The target is a TraR/DksA family transcriptional regulator from Photobacterium.

Target sequence: MKHDIFSAEQLGKIKLVIIKAIDATKERIRNYDVSVCERDGYDQIDRANLEYDRNQNIILKNRDTIQLRSLETALVKIEQDPEDFGYCNSCGIEISLNRLFARPDSCYCLECMRIIEIKGKSNRLDACIN

Starting binder sequence: SSPEEMMEAEIDRKTREFLAENKDELVEELDELYRKMLEALVAMIAKARIEEKIEEKFGDLISDKVKRRVARRVRRAVMEALRERKAARQ

Backbone model:
Amino acid sequence: MKHDIFSAEQLGKIKLVIIKAIDATKERIRNYDVSVCERDGYDQIDRANLEYDRNQNIILKNRDTIQLRSLETALVKIEQDPEDFGYCNSCGIEISLNRLFARPDSCYCLECMRIIEIKGKSNRLDACIN
Amino acid sequence: SSPEEMMEAEIDRKTREFLAENKDELVEELDELYRKMLEALVAMIAKARIEEKIEEKFGDLISDKVKRRVARRVRRAVMEALRERKAARQ
Repeated sequence: MKHDIFSAEQLGKIKLVIIKAIDATKERIRNYDVSVCERDGYDQIDRANLEYDRNQNIILKNRDTIQLRSLETALVKIEQDPEDFGYCNSCGIEISLNRLFARPDSCYCLECMRIIEIKGKSNRLDACIN
Repeated sequence: SSPEEMMEAEIDRKTREFLAENKDELVEELDELYRKMLEALVAMIAKARIEEKIEEKFGDLISDKVKRRVARRVRRAVMEALRERKAARQ
């Protein structure tokens, strides 16, 4: 199946980046769970610091859980529909290779992301979520 | 001279220094940004219009995968033609 923009070698490299990013994200999520479970026997000051750290871990885990879903969606797309991979959902222009290597789950080109940011929307739209 | 006049003169001097050093580079950067953002906005509109037209003309005759590929190729050609028309007007 031929992609109009990217070679089979380029798609293969992007797929490897996706797989590595999935593995790294899964490892971070696992480590947040371990950290939350190891906190017995603290005094009052340590409890305030631990609660702050716990809240930070919850925020980071939620962010990484969303990121993992986005990366898994990208992996399915590049495997099942490689000819449709790497196009902006808003304007349909191909996403640059540099952006795909850095964020292989990107659903928007840089220009559309800039337009979204001007309208006040968050960076979470950079990910391929719904 | 008053403190207000001295401040205004300093602002004028700093403004001229900054413009002499940076104006052409900033204008070039912002013009390129403007051009890229305008193209993205036009491409968004073109994508919607082209998909609508392809659905009208080919709806049940071709698969969704073929529709998407045709739409991408049509959009690319249309955007190229628009760039050429803009360059000719300048």

All structures and outcomes here come from a structure prediction model, not from measurement, and real binding may differ.

Round 1. What do the mutations K36M/R73H/R75A do to the starting binder?

Prediction: The variant is expected to be a weaker binder. In the starting design, K36 rests against target E111, R73 forms a salt bridge with target D4, and R75 lies over target G92 and I93, hydrogen bonding to the G92 backbone. The variant cannot be placed reliably on the target. Losing positive side chains near acidic groups is a plausible cause, though no single mutation can be blamed.

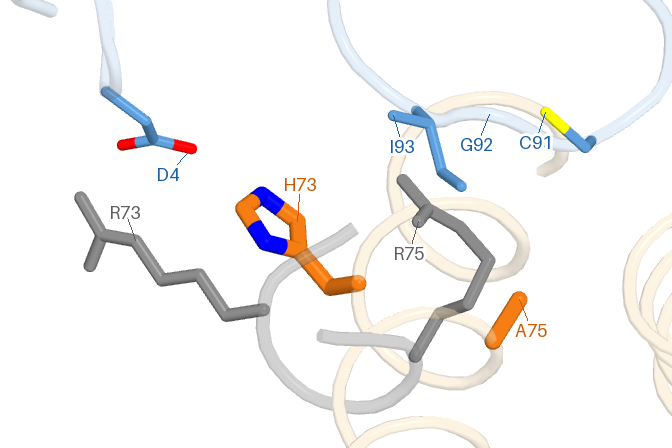
R75A and R73H near target D4, G92 and I93, with old side chains in gray, new ones in orange and target residues in blue. Each close-up shows one of several predicted models, with close polar atoms joined by dashes; only those that persist from model to model count as bonds in the text.

Round 2. The starting design remains the parent. How does K65N/R73Y compare with it?

Prediction: Weaker binding is expected. The parent's K65 pairs with target D81 and E83, and its R73 with target D4. Neutral asparagine and tyrosine cannot form these salt bridges, which may be why no dependable binding arrangement emerges.

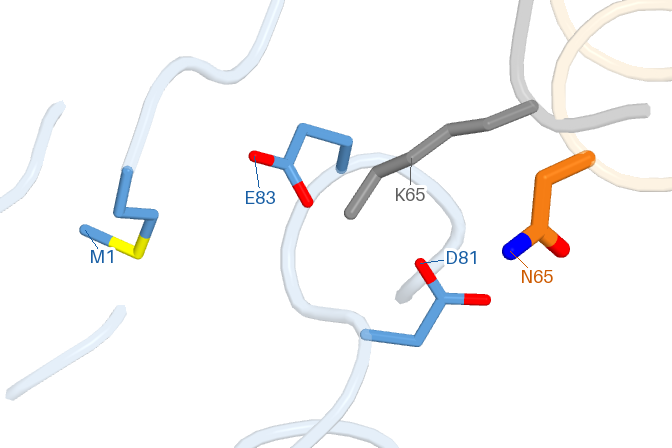
K65N with target M1, D81 and E83.

Round 3. What follows from F18M/E25R/R75L?

Prediction: This is expected to be a stronger binder, and it becomes the parent. L75 gives up the arginine's hydrogen bond and its contact with target I93 but still covers target G92. Elsewhere, binder M37 gains contact with target I115. Leucine may suit the flat surface that a glycine leaves exposed. Binder positions 18 and 25 have no lasting contact with the target before or after, but may share the credit.

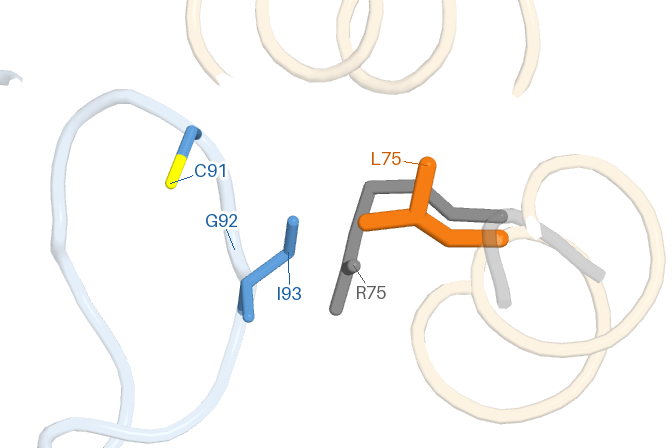
R75L beside target C91, G92 and I93.

Round 4. How does the new parent respond to L33W/M44W?

Prediction: A much weaker binder is expected. Binder L33 leans on target R114, while M44 fits against target S90, C91 and C112. With the tryptophans, the model finds no convincing complex. A large, rigid ring may not fit where flexible methionine does, although either mutation could be responsible.

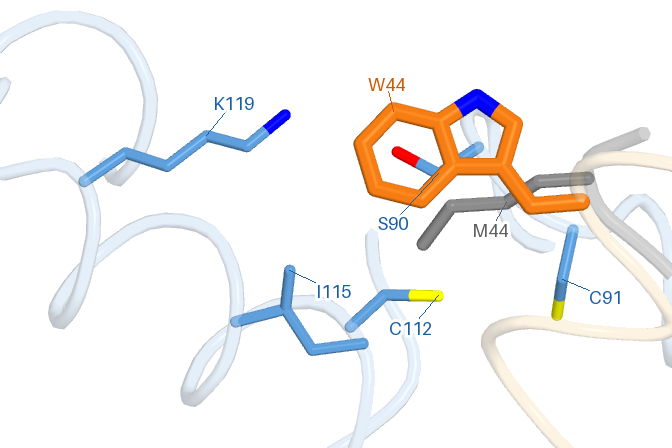
M44W among target S90, C91, C112, I115 and K119.

Round 5. What is the effect of M37E alone?

Prediction: Binding is expected to weaken. M37, in a binder loop, touches target E111 and I115. The glutamate instead makes a salt bridge with target R114, and binder R69 gains bonds to target D4 and the K2 backbone. These polar links apparently do not repay the lost nonpolar contact, perhaps because exposed salt bridges must compete with water.

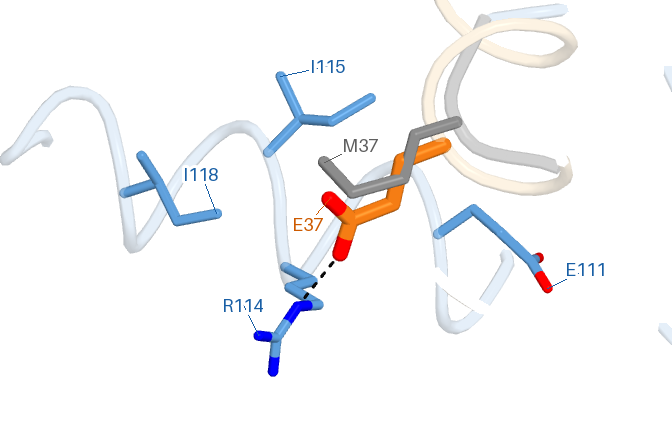
M37E with target E111, R114, I115 and I118.

Round 6. Where does E10L/M44R/R72H stand against the parent?

Prediction: It is expected to bind more weakly. R44 still meets target S90 and C91, but loses C112 and brings a positive charge close to target K119. The parent's R72 forms salt bridges with target E83 and D84 and lies against Y87. H72 keeps only the Y87 contact and a hydrogen bond to D84. Repulsion and lost charge pairing probably outweigh the new bonds from binder R69 to target K2 and D4. Binder position 10 stays off the interface.

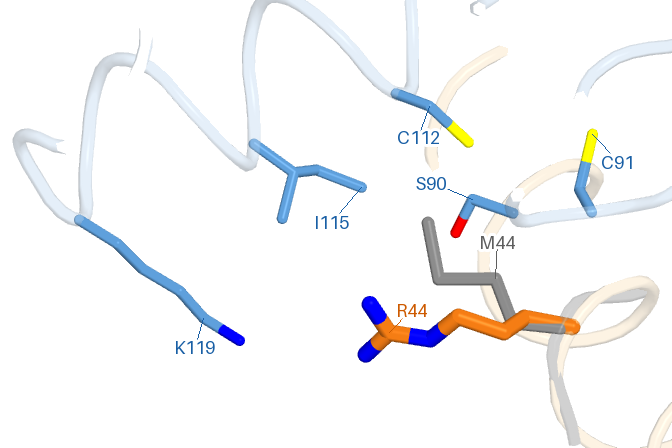
M44R near target S90, C91, C112 and K119.

Round 7. What happens with A40L/M44F/R72P?

Prediction: The expected result is a far weaker binder, with no trustworthy placement on the target. The parent's small A40 just grazes target C91, E111 and C112, next to the patch under M44, so enlarging both side chains could crowd the site. Proline also removes the charge that R72 offers target E83 and D84, and may distort the binder's third helix.

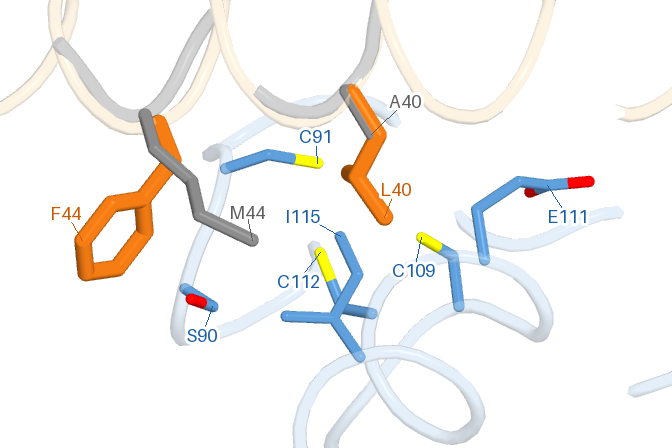
A40L and M44F, overlaid on the parent's pose, with target S90, C91, E111 and C112.

Round 8. How does I11T/D24P/L33P fare?

Prediction: The variant is expected to bind about as well as the parent, which is kept. Binder positions 11 and 24 make no consistent target contact in either design, and P33 loses the leucine's contact with target R114. That contact seems dispensable, and the model tolerates these prolines in the first helix, although proline usually disrupts helices.

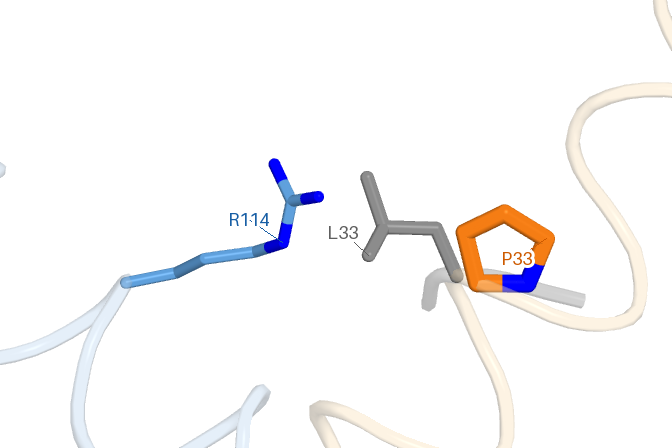
L33P beside target R114.

Round 9. What does L41M/R72Y/L75A do?

Prediction: Much weaker binding is expected. In the parent, L41 touches target I115, L75 covers target G92, and R72 engages target E83, D84 and Y87. The variant's position is too uncertain to assign contacts. Tyrosine cannot replace the arginine's charge and alanine covers less surface than leucine, so both are reasonable suspects.

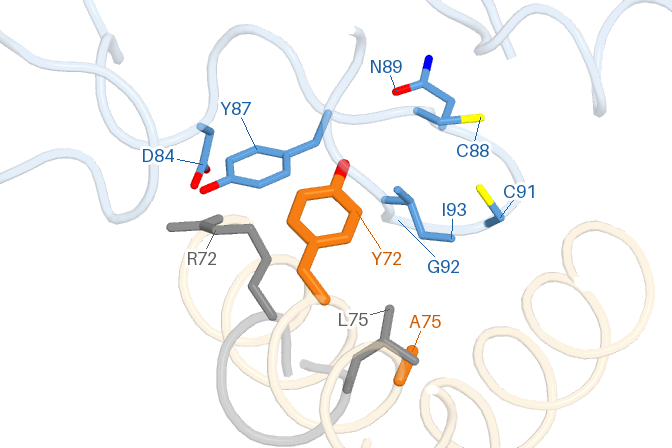
R72Y and L75A with target D84, Y87, G92 and I93.

Round 10. And the single mutation L61K?

Prediction: This one is expected to be a weaker binder. Position 61 lies in a binder loop, where neither side chain keeps in touch with the target, so the contacts do not explain the result. The leucine might help support the binder's own fold.

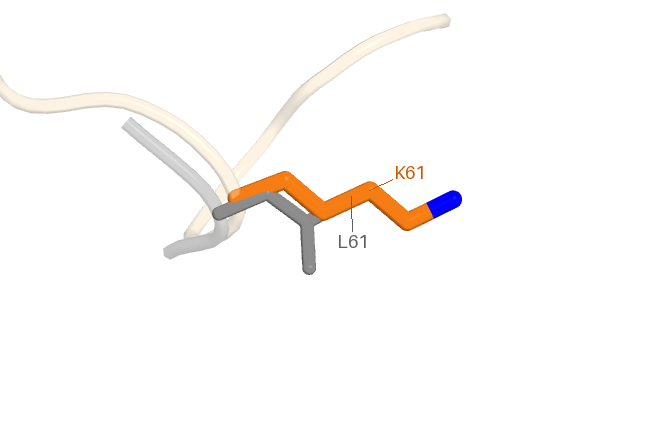
L61K, with no target residue near enough to be drawn.

Round 11. How does L33F/R68K compare with the parent?

Prediction: The pair is expected to weaken binding. F33 rests on target R114 just as the leucine does. The clearer difference is in the binder's third helix, where R68 forms salt bridges with target D81 and D84 but K68 holds on to neither. Positive charge alone seems insufficient here, and arginine's longer reach and broad hydrogen-bonding tip may matter.

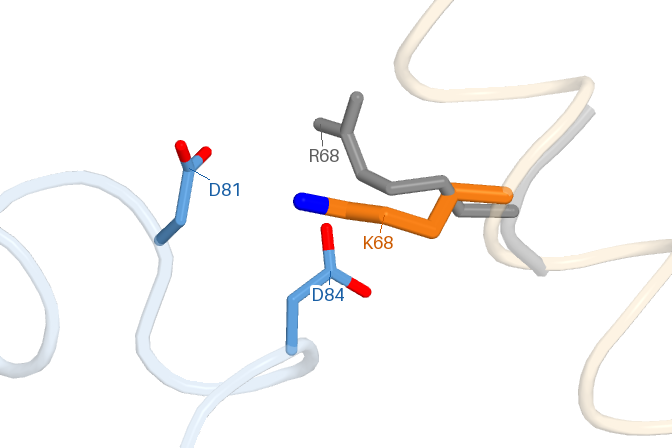
R68K near target D81 and D84.

Round 12. What comes of L41V/M44V/R73Q?

Prediction: A far weaker binder is expected. V41 only brushes target I115, V44 keeps target S90 and C91 but falls short of C112, and Q73 trades a salt bridge with target D4 for a glancing touch. Binder A43 also loses target I93. Shorter side chains appear to loosen several parts of the interface at once, and valine is also less suited to a helix.

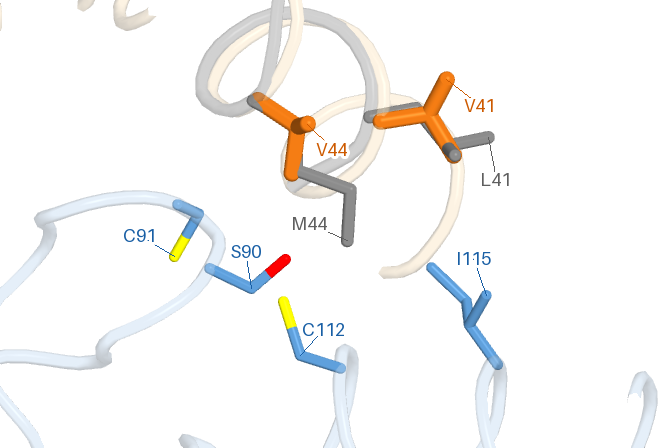
M44V and L41V with target S90, C91, C112 and I115.

Round 13. What happens when the parent takes R25E/M37E?

Prediction: Binding is expected to be much weaker. E37 again leaves target I115 and pairs with target R114, this time also touching the like-charged target E111. Binder R72 loses its hydrogen bond to the backbone of target E83. Since M37E alone costs less in the same parent, arginine seems preferable to glutamate at binder position 25. Neither has a stable target contact, so the effect may act through the fold or through longer-range electrostatics.

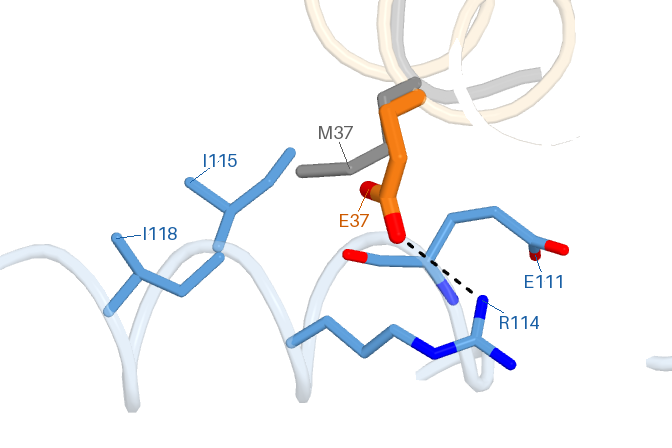
M37E among target E111, R114, I115 and I118.

Round 14. What is the outcome of L41E/R68Q/L75E?

Prediction: The variant is expected to be a much weaker binder, and the model cannot settle on how it sits. Glutamine removes the charge that R68 presents to target D81 and D84, while glutamates replace the leucines lying on target I115 and G92. Lost salt bridges or an acid against the G92 backbone could be costly, but this round cannot separate the mutations.

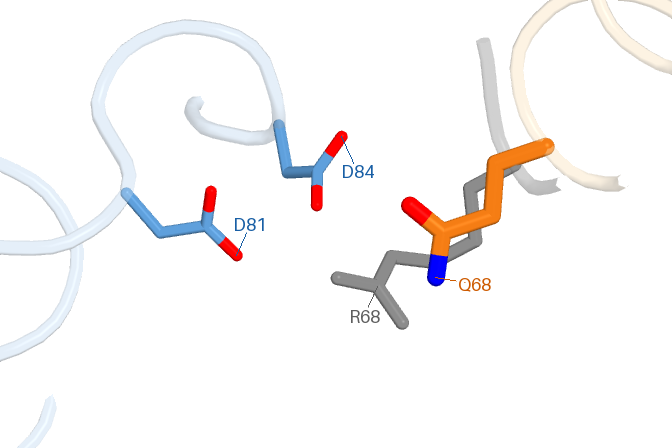
R68Q, overlaid on the parent's pose, with target D81 and D84.

Round 15. How does E52R affect the parent?

Prediction: It is expected to make a stronger binder and is carried forward. Position 52, in the binder's second helix, has no persistent target contact with either side chain, and binder M37 even loses its contact with target I115. The contacts therefore do not account for the gain. Reversing the charge may steady the binder or favor its approach to an acidic site.

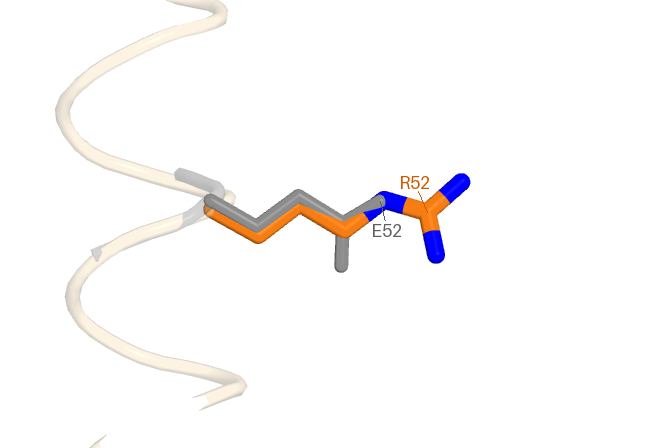
E52R, with no target residue close enough to appear.

Round 16. With R52 now in the parent, what does K65H do?

Prediction: A large drop in binding is expected. K65 forms salt bridges with target D81 and E83, whereas the shorter, mostly neutral histidine offers only a hydrogen bond to D81. Binder R72 also loses its salt bridge with target E83, and a new one between binder R76 and target D4 does not compensate. As the sole mutation, K65H points to a need for a long, positive side chain here, in agreement with round 2.

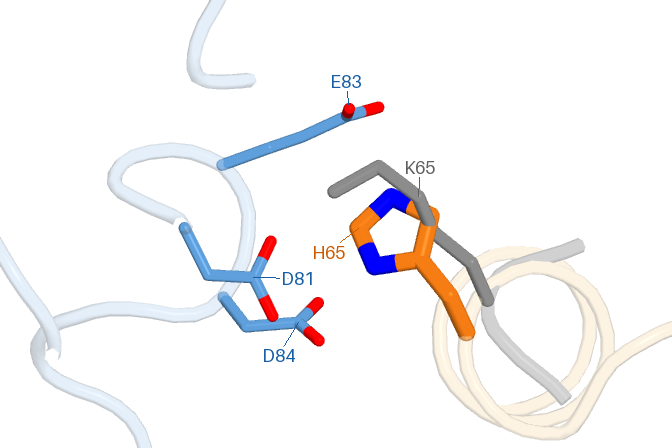
K65H beside target D81, E83 and D84.

Round 17. How does L41E/R69I compare with the same parent?

Prediction: This variant is expected to be a stronger binder, and both mutations are kept. I69 exchanges a salt bridge with target E83 for nonpolar contact with target M1. E41 hardly reaches target I115, but binder L38 takes up that contact, and binder A40 settles against target E111 with a backbone hydrogen bond. Binder K36, M44 and K65 lose their links to target E111, I115 and D81, respectively. The gain may come from this resettling of the interface, and neither mutation can be credited alone.

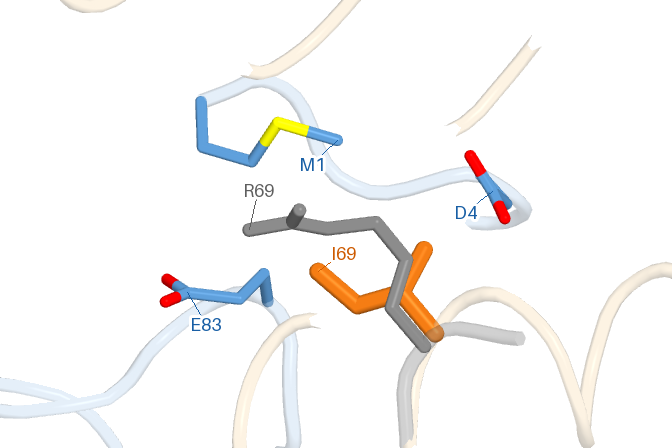
R69I with target M1, D4 and E83.

The best design overall is that of round 17. It carries F18M/E25R/L41E/E52R/R69I/R75L and is expected to be a much stronger binder than the starting design, with a confidently predicted interface.

Final binder sequence: SSPEEMMEAEIDRKTREMLAENKDRLVEELDELYRKMLEAEVAMIAKARIERKIEEKFGDLISDKVKRIVARRVLRAVMEALRERKAARQ

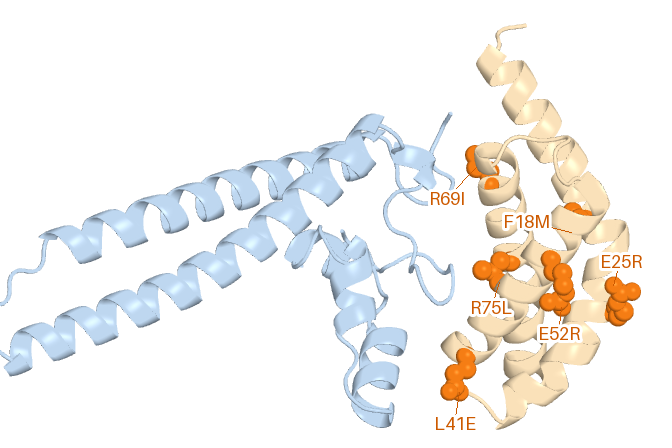
The whole final complex, with the target in pale blue, the binder in pale orange and side chains that differ from the start as orange spheres.

Against this target, the predictions favor long, positive side chains along the binder's third helix: K65 for target E83, R68 and R72 for target D84, and R73 for target D4. R72 also lies against target Y87, and binder R76 reaches target I5 and the D4 backbone. Every variant that replaces K65, R68, R72 or R73 is expected to bind more weakly, though only K65 is tested alone.

Beside these charges, the predictions favor nonpolar side chains of modest size. Binder A43, M44 and L75, together with K47, cover target C91, G92 and I93. Binder L38 meets target I115, A40 sits against target E111, and I11 and I69 meet target M1. Away from the interface, arginine is preferred to glutamate at binder positions 25 and 52, but L61K shows that added positive charge does not help everywhere.

The predictions argue against glutamate at binder position 37 and against aromatic, charged or short branched replacements for M44, although those are only tried alongside other mutations. They also warn against pursuing salt bridges for their own sake: M37E adds them and is expected to weaken binding, while L41E/R69I gives some up and is expected to strengthen it.